# Reshaping a nanobody against ribosomal protein bS20

Our target was the bacterial small ribosomal subunit protein bS20.

Target sequence: MPHHKAYKKSMRKDARARQENRAYRSQMRSIVRKVRESRTQAEGQEVLRQAVSILDHLASKGVIHRNNASNHKSKLSQYVAKLPA

Starting nanobody, numbered sequentially along the chain: QVQLQESGGGLVQAGGSLRLSCAASGSISSAIYVGWYRQAPGKEREQVAGIDVIDSTYYADSVKGRFTISRDNDTVYLQMNSLKPEDTAVYYCAADFPDPRRPGSFVRYWGQGTQVTVSS

Structure prediction before any mutation:
């Protein structure tokens, strides 16, 4: 019965994926926080550039879907656009 | 194309400290993410720490509070304190760089590794 082997492999894969997802979710929270901590458009644009690169990296690794990455980029860009010059 | 070089490994007594360094042939500051990984004989490679371009850090539960990852413009470091025999492994750095030929894509490069041995 292949179910036992596939089940064990899936359980080990799930445990490893949970560890990797914790690392990447911490990245996601940190970039959002750093963008929200920006006080000017100049500061925010630099942090946003780095955040876009990080979101692209996470999408390239398959940790987040590219649509999720695009939604985050859009929300963060809108936030930065409202900051004072 | 990019070559990574680890240094700082060696033999140390339990409770001791070591500081590992990782440098790139170009500039490590161009990497979007740098991680430290380790592999003991007969075990799978595991990530112990990571740092991104905005200094967001990650640590495996087994090393939290004992290991600290940091970087400057040229080098990424892993400070390892309160070392235990179970920390004995080959330590590798790996860095993800943007792929200039495929926008939005990244390439991971690995160092050759440095041995850390913690004696009881």
């Amino acid at each position: 019965m292949p179910h036992h082997k596939a089940y064990k492999k899936s359980m080990r894969k799930d445990a490893r994926a949970r560890q990797e997802n914790r690392a990447y979710r911490s990245q996601m929270r940190s970039i959002v926080r750093k963008v929200r901590e920006s006080r000017t458009q100049a500061e925010g644009q630099e942090v946003l550039r780095q955040a876009v690169s990080i979101l692209d990296h996470l999408a390239s690794k398959g940790v987040i879907h590219r649509n999720n990455a695009s939604n985050h980029k859009s929300k963060l860009s809108q936030y930065v656009a409202k900051l004072p010059a | 194309q990019v070559q990574l070089q680890e240094s700082g490994g060696g033999l140390v007594q339990a409770g001791g400290s070591l500081r590992l360094s990782c440098a790139a042939s170009g500039s490590i500051s161009s990497a979007i993410y740098v991680g430290w990984y380790r592999q003991a004989p007969g075990k799978e490679r595991e990530q112990v720490a990571g740092i991104d371009v905005i200094d967001s850090t990650y640590y495996a539960d087994s090393v939290k509070g004992r290991f600290t990852i940091s970087r400057d413009n040229d080098t990424v470091y892993l400070q390892m304190n309160s070392l235990k025999p179970e920390d004995t492994a080959v330590y590798y750095c790996a860095a993800d760089f943007p792929d200039p030929r495929r926008p939005g894509s990244f390439v991971r490069y690995w160092g050759q590794g440095t041995q850390v041995t913690v004696s009881s």

Every structure and binding outcome I describe here came from computational prediction, and none was measured.

## 1. D55->N and G104->Q

Modeling suggested that, with D55->N in CDR2 and G104->Q in CDR3, the binder gained a great deal of affinity. Binder D55 had only grazed target K34, and the neutral N55 made no lasting contact. Binder G104 had brushed target D56 and S60, whereas glutamine supplied a side chain that rested against D56.

Elsewhere, binder Y58 picked up target Q19, and binder D61 formed a salt bridge with target R22. Binder Y33 let go of target Q27, and binder I54 lost its backbone hydrogen bond to target K34. This variant alone could not divide the credit, and both replacements entered the baseline, the best design so far.

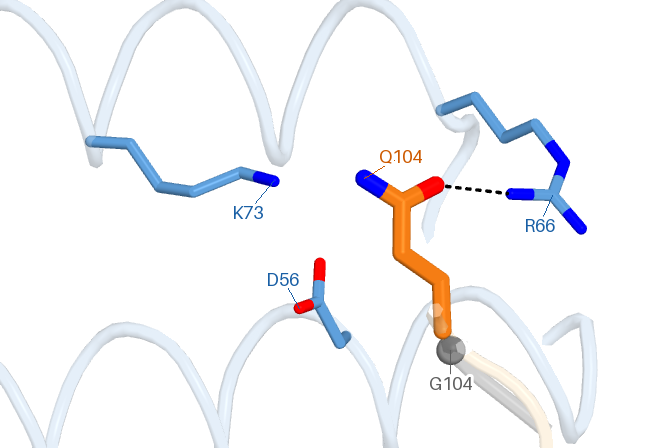
Binder G104->Q, with the old side chain in gray, the new one in orange, and target D56, R66 and K73 in blue. These views use one predicted model apiece and draw its polar contacts as dashes; the description keeps to bonds found in a majority of the models.

## 2. I32->Q

What I32->Q did to predicted binding was weaken it severely. In CDR1, binder I32 had nestled against S53, I54 and H57 on a target helix. With glutamine, the binder could not be placed reliably. My inference is that a longer, polar side chain suited this snug spot poorly. The baseline stood.

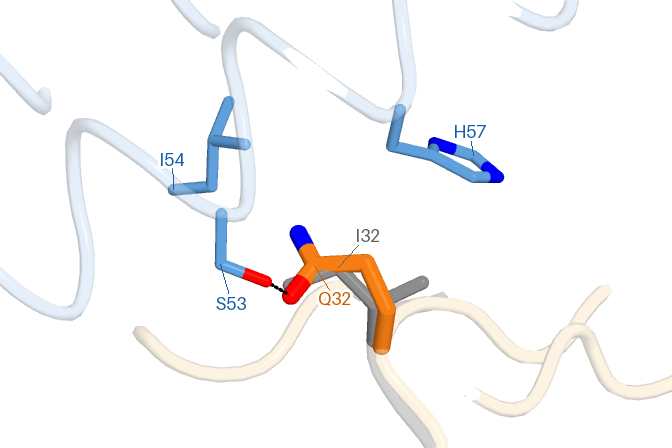
Binder I32->Q beside target S53, I54 and H57.

## 3. S56->Q and Y59->T

Compared with the baseline, S56->Q and Y59->T in CDR2 produced looser predicted binding. Binder S56 had skimmed target S26, Q27 and S30, while the longer glutamine lay against S30 and hydrogen-bonded to it. Binder position 59 had no steady partner before or after. However, binder I54 lost its packing against target K34, and the salt bridge from binder D61 to target R22 disappeared. Those losses may have outweighed the new bond, and neither replacement was kept.

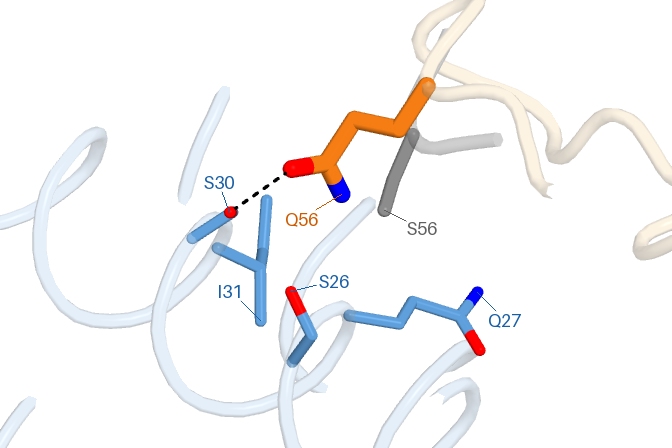
Binder S56->Q with target S26, Q27, S30 and I31.

## 4. Y33->D

The Y33->D variant was predicted to perform far worse than the baseline. Binder Y33, in CDR1, had leaned on target H57, and with aspartate no dependable complex emerged. A short carboxylate offers a histidine little of the broad surface that an aromatic ring does, which could explain the loss. Tyrosine stayed.

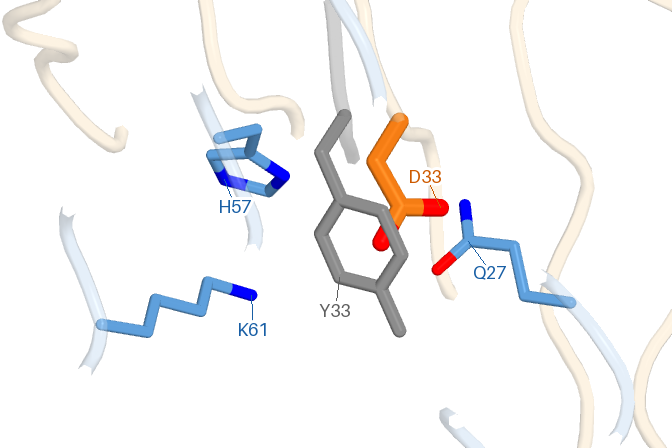
Binder Y33->D near target Q27, H57 and K61.

## 5. I54->L

As I read the prediction, binder I54->L was a gain for binding. This CDR2 isoleucine had sat among target S30, I31, K34, Q50 and I54. Leucine gave up S30, kept the rest, reached target A51 and restored the backbone hydrogen bond to K34. Nearby, binder D52 settled against target I54, and binder S56 against target Q27.

Leucine is the same size as isoleucine but branches farther from the backbone, so I suspect its shape fitted better between these helical stretches. This became the baseline.

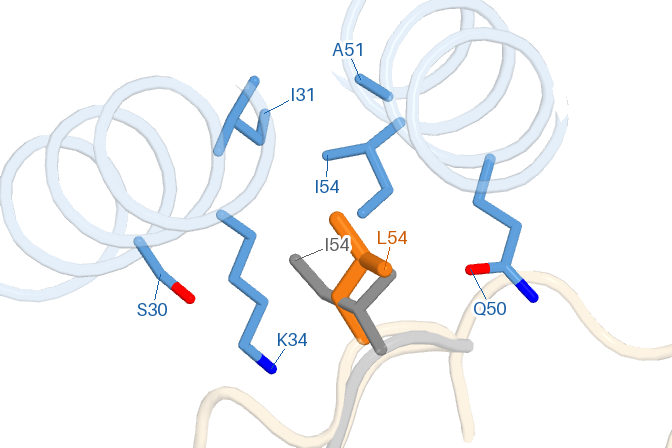
Binder I54->L among target S30, I31, K34, Q50, A51 and I54.

## 6. D52->E and V53->M

The computed verdict on D52->E with V53->M, both in CDR2, was strongly affinity-reducing. Binder D52 had hydrogen-bonded to target Q27 and pressed against target I54, but glutamate hardly reached either. Methionine kept the valine's partners, target Q50 and I54. Binder S56 also slipped off target Q27, and binder Y58 off target A23. Lengthening both neighbors may have crowded the loop out of position, and the pair was dropped.

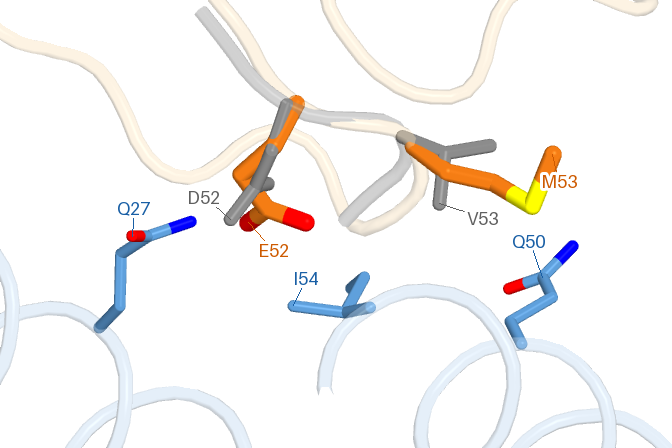
Binder D52->E and V53->M with target Q27, Q50 and I54.

## 7. D96->Y

Modeling suggested that, upon D96->Y in CDR3, the binder lost much of its affinity. Binder D96 had both touched and hydrogen-bonded to target H57. The variant gave no trustworthy arrangement to inspect, but a bulky ring in place of a small carboxylate plausibly disrupted that pairing. Aspartate remained.

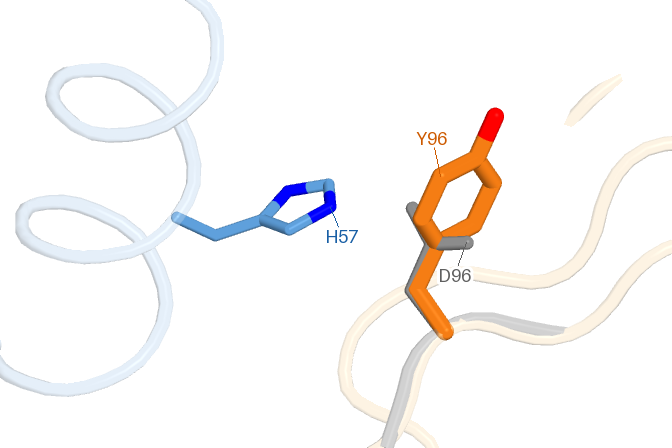
Binder D96->Y near target H57, with the variant laid onto the baseline's pose.

## 8. L54->V

What L54->V did to modeled binding was weaken it sharply. Binder V54 still met target I31, K34 and Q50, but lacked leucine's contacts with target A51 and I54 and the backbone hydrogen bond to K34. Binder D52 shifted its packing from target I54 to Q27, while binder V53 and S56 came away from target Q50 and Q27, respectively. Valine was probably too short to fill the site, and leucine stayed.

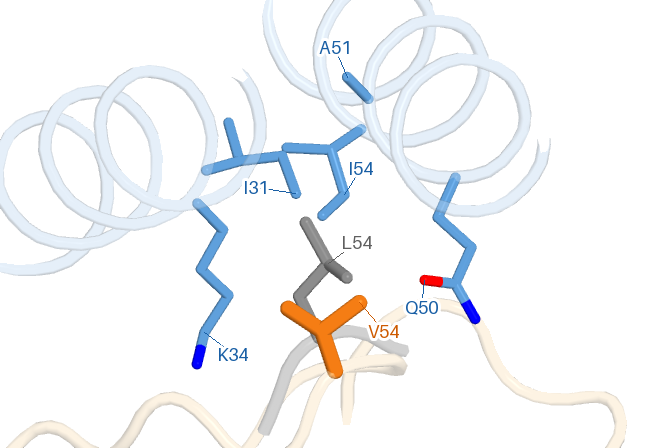
Binder L54->V among target I31, K34, Q50, A51 and I54.

## 9. I32->Y

Set against the baseline, I32->Y produced much looser predicted binding. Where binder I32 had fitted against target S53, I54 and H57, tyrosine left the binder without a convincing placement. Taken with the glutamine result, this suggested little tolerance for larger or more polar side chains here. The baseline was unchanged.

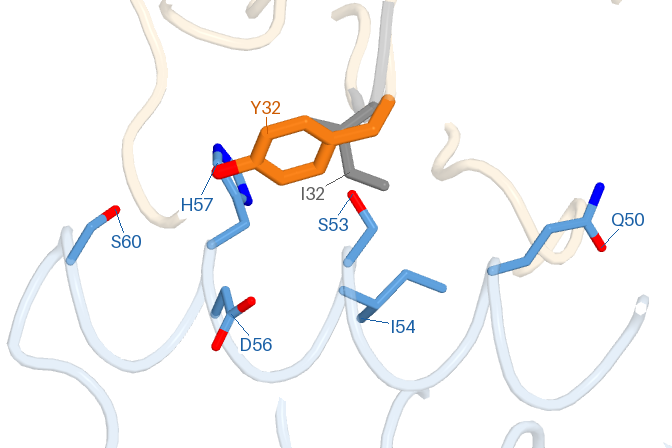
Binder I32->Y, overlaid on the baseline's pose, with target S53, I54, H57 and their neighbors.

## 10. I32->V

The I32->V variant performed better than the baseline in the prediction. Binder V32 touched target S53, I54 and H57, just as isoleucine had, so the contacts did not explain the gain. Perhaps a side chain one carbon smaller, still branched and nonpolar, sat more comfortably against the helix. Valine joined L54, N55 and Q104 in the baseline.

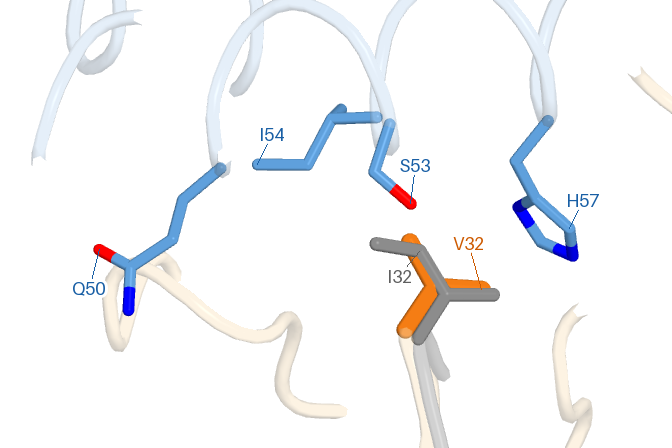
Binder I32->V beside target Q50, S53, I54 and H57.

## 11. F106->V

To my eye, F106->V was a large loss for predicted binding. In CDR3, the ring of binder F106 had stretched across target D56, H57 and S60. With valine, the modeling could not settle on a complex, presumably because a small branched group could not cover the same helical surface. Phenylalanine was retained.

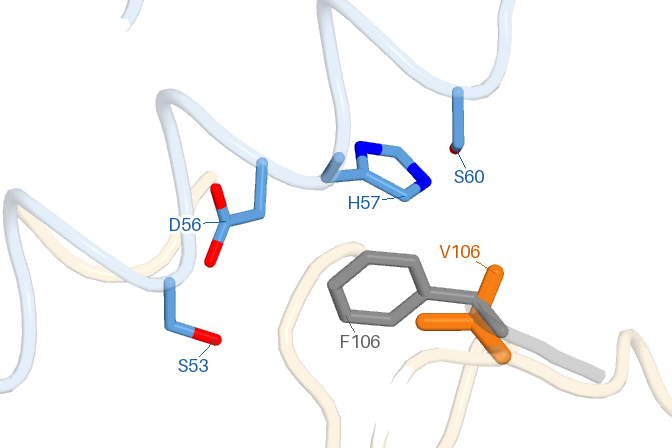
Binder F106->V, laid onto the baseline's pose, with target S53, D56, H57 and S60.

## 12. L54->Y and F106->A

The prediction marked L54->Y with F106->A as heavily affinity-reducing. Binder L54 had filled the space around target I31 and A51, and binder F106 had covered target D56, H57 and S60. No credible binding mode remained. Tyrosine may have overfilled one site, or alanine left the other bare, but I could not separate those effects. Neither was carried forward.

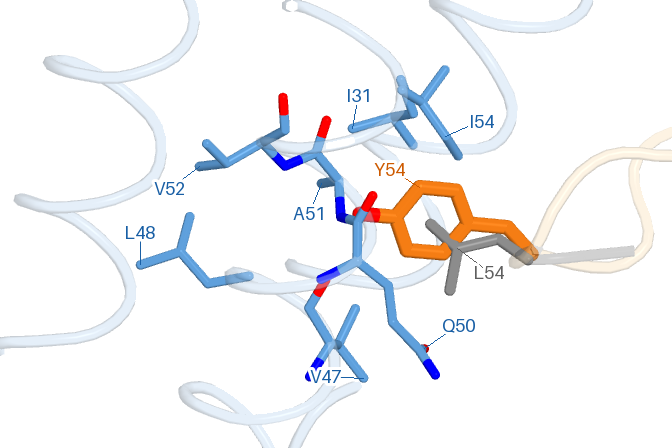
Binder L54->Y, overlaid on the baseline's pose, with target residues including I31, Q50, A51 and I54.

## 13. D52->I

Modeling suggested that D52->I cost the binder much of its affinity. Binder D52 had combined a hydrogen bond to target Q27 with packing against target I54, and the variant's position on the target was uncertain. An isoleucine side chain cannot make that bond. Since glutamate had also lost it in variant 6, both polarity and length probably mattered. The baseline kept aspartate.

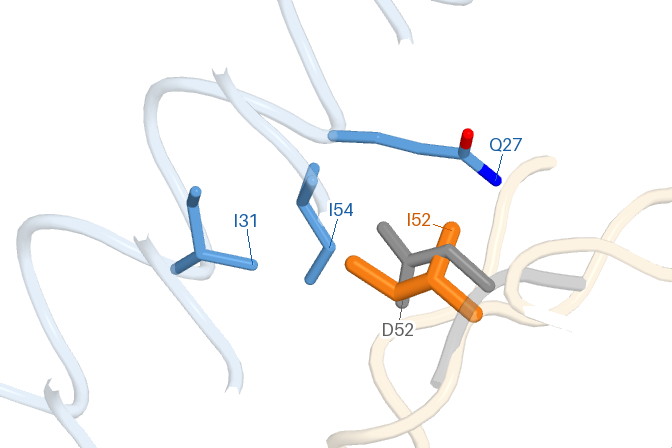
Binder D52->I near target Q27, I31 and I54.

## 14. N55->D

The predicted effect of N55->D was to weaken binding greatly. Binder N55 had merely brushed target K34, whereas aspartate formed a salt bridge with target R25, with the binder docked differently. So a new salt bridge did not guarantee a better complex.

This reversal isolated one replacement from variant 1 and showed that asparagine mattered, at least in this baseline. Possibly the negative charge drew the loop toward another part of this basic target. Asparagine stayed.

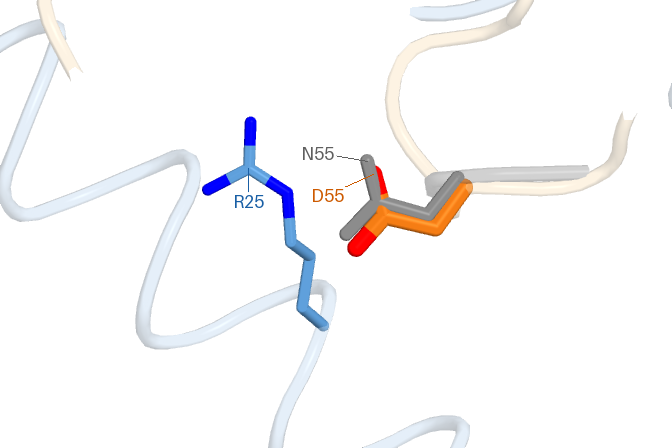
Binder N55->D and target R25, with the old binder laid onto the new pose.

## 15. V32->I and Y33->Q

Relative to the baseline, V32->I and Y33->Q in CDR1 produced far looser modeled binding. Binder position 32 kept target S53, I54 and H57, but Q33 only grazed the histidine on which tyrosine had rested. Binder S56 also lost target Q27. Isoleucine had already ranked below valine, and removing the neighboring ring likely added to the cost. Both were discarded.

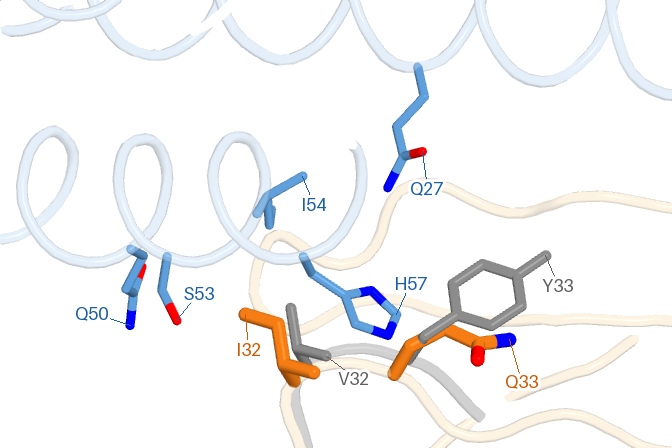
Binder V32->I and Y33->Q with target Q27, Q50, S53, I54 and H57.

## 16. L54->I

Against the target, the L54->I variant was predicted to do worse than the baseline. Isoleucine regained target S30 but surrendered target A51 and the backbone hydrogen bond to K34, and binder S56 left target Q27. This largely mirrored variant 5 and supported the idea that the position of the branch mattered. Leucine held its place.

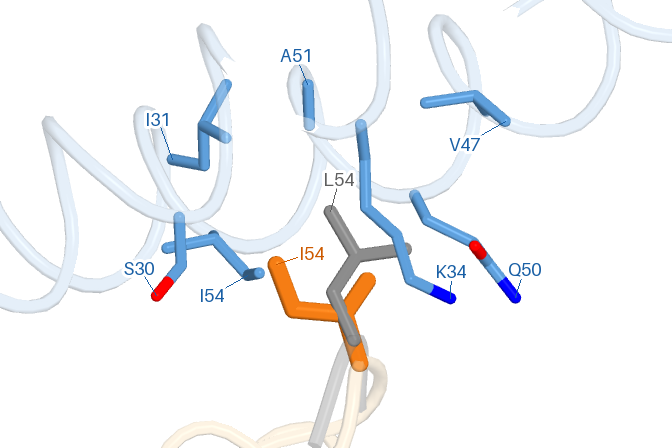
Binder L54->I among target S30, I31, K34, V47, Q50, A51 and I54.

## 17. V32->H and D96->T

The way I read the modeling, V32->H with D96->T was a major loss for binding. Binder V32 and D96 had converged on target H57 from different loops, and the variant could not be docked with any certainty. Histidine may have been too bulky and threonine a poor substitute for the carboxylate, although neither was tested alone. The baseline stood.

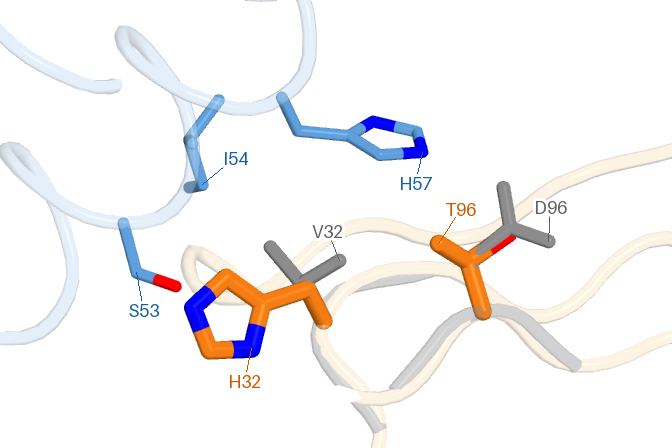
Binder V32->H and D96->T, laid onto the baseline's pose, with target S53, I54 and H57.

## 18. T57->S and F106->L

The computed call for T57->S with F106->L was strongly affinity-reducing. Binder T57, in CDR2, had scarcely met target S26, while binder F106 had lain across target D56, H57 and S60. No reliable complex resulted. Given variant 11, I suspect the missing ring, though serine could have contributed. Neither replacement was adopted.

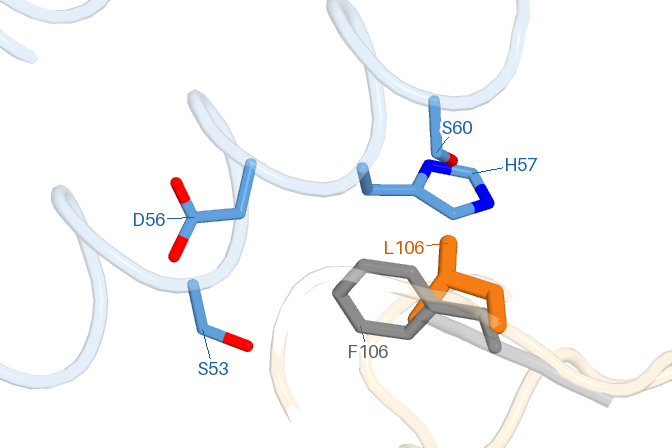
Binder F106->L, overlaid on the baseline's pose, with target S53, D56, H57 and S60.

## 19. Y33->F and L54->F

Modeling suggested that, upon Y33->F and L54->F, affinity fell steeply. Binder Y33 had rested on target H57, and binder L54 had tucked in by target I31 and A51, but the variant had no well-defined placement. A rigid ring may not have fitted at position 54, or the tyrosine hydroxyl may have mattered. The pair left that open and was not kept.

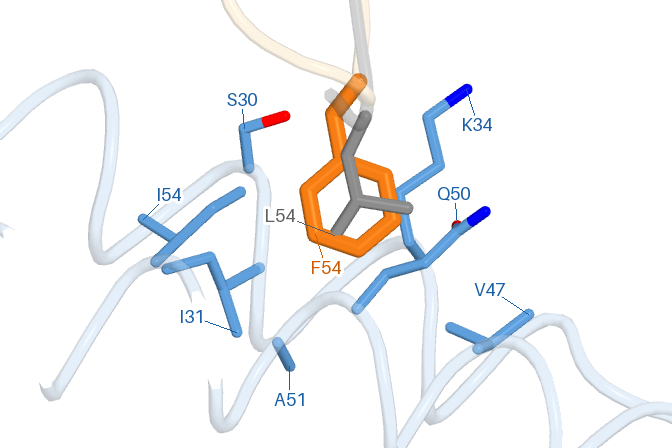
Binder L54->F among target S30, I31, K34, V47, Q50, A51 and I54.

## What bS20 asked of a binder

The best design overall was variant 10, which carried I32->V, I54->L, D55->N and G104->Q and was predicted to bind far better than the starting nanobody.

Final sequence: QVQLQESGGGLVQAGGSLRLSCAASGSISSAVYVGWYRQAPGKEREQVAGIDVLNSTYYADSVKGRFTISRDNDTVYLQMNSLKPEDTAVYYCAADFPDPRRPQSFVRYWGQGTQVTVSS

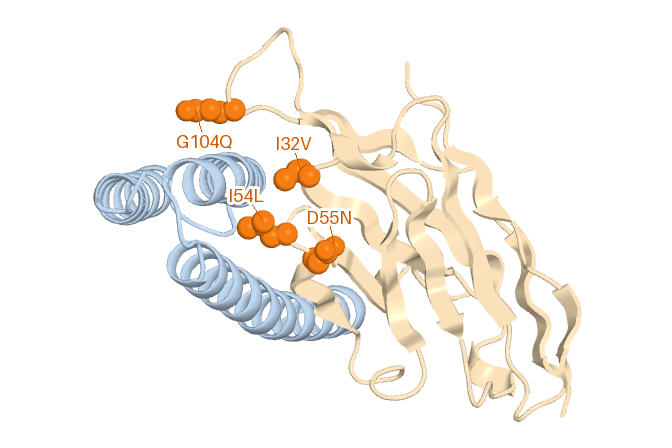
The whole final complex, with the target in pale blue, the binder in pale orange and side chains that differ from the start as orange spheres.

Let me leave you with what the predictions favored. Around target H57, they favored a small nonpolar valine at binder position 32, tyrosine at 33, a hydrogen-bonding aspartate at 96 and a broad phenylalanine ring at 106. Between target I31 and A51, they favored leucine at binder position 54, supported by V53 and by a short D52 bonded to target Q27. Binder position 55 did better with neutral asparagine, despite making little contact.

Binder Y58 against target Q19 and A23, binder D61 paired with target R22, and binder Q104 against target D56 extended the interface, though none was tested alone.

The predictions argued against larger or polar residues at binder position 32, removing the rings at 33 and 106, replacing the aspartates at 52 and 96, shortening or rebranching L54, and putting a negative charge at 55. They also gave no reason to chase a new hydrogen bond or salt bridge at the expense of the existing fit.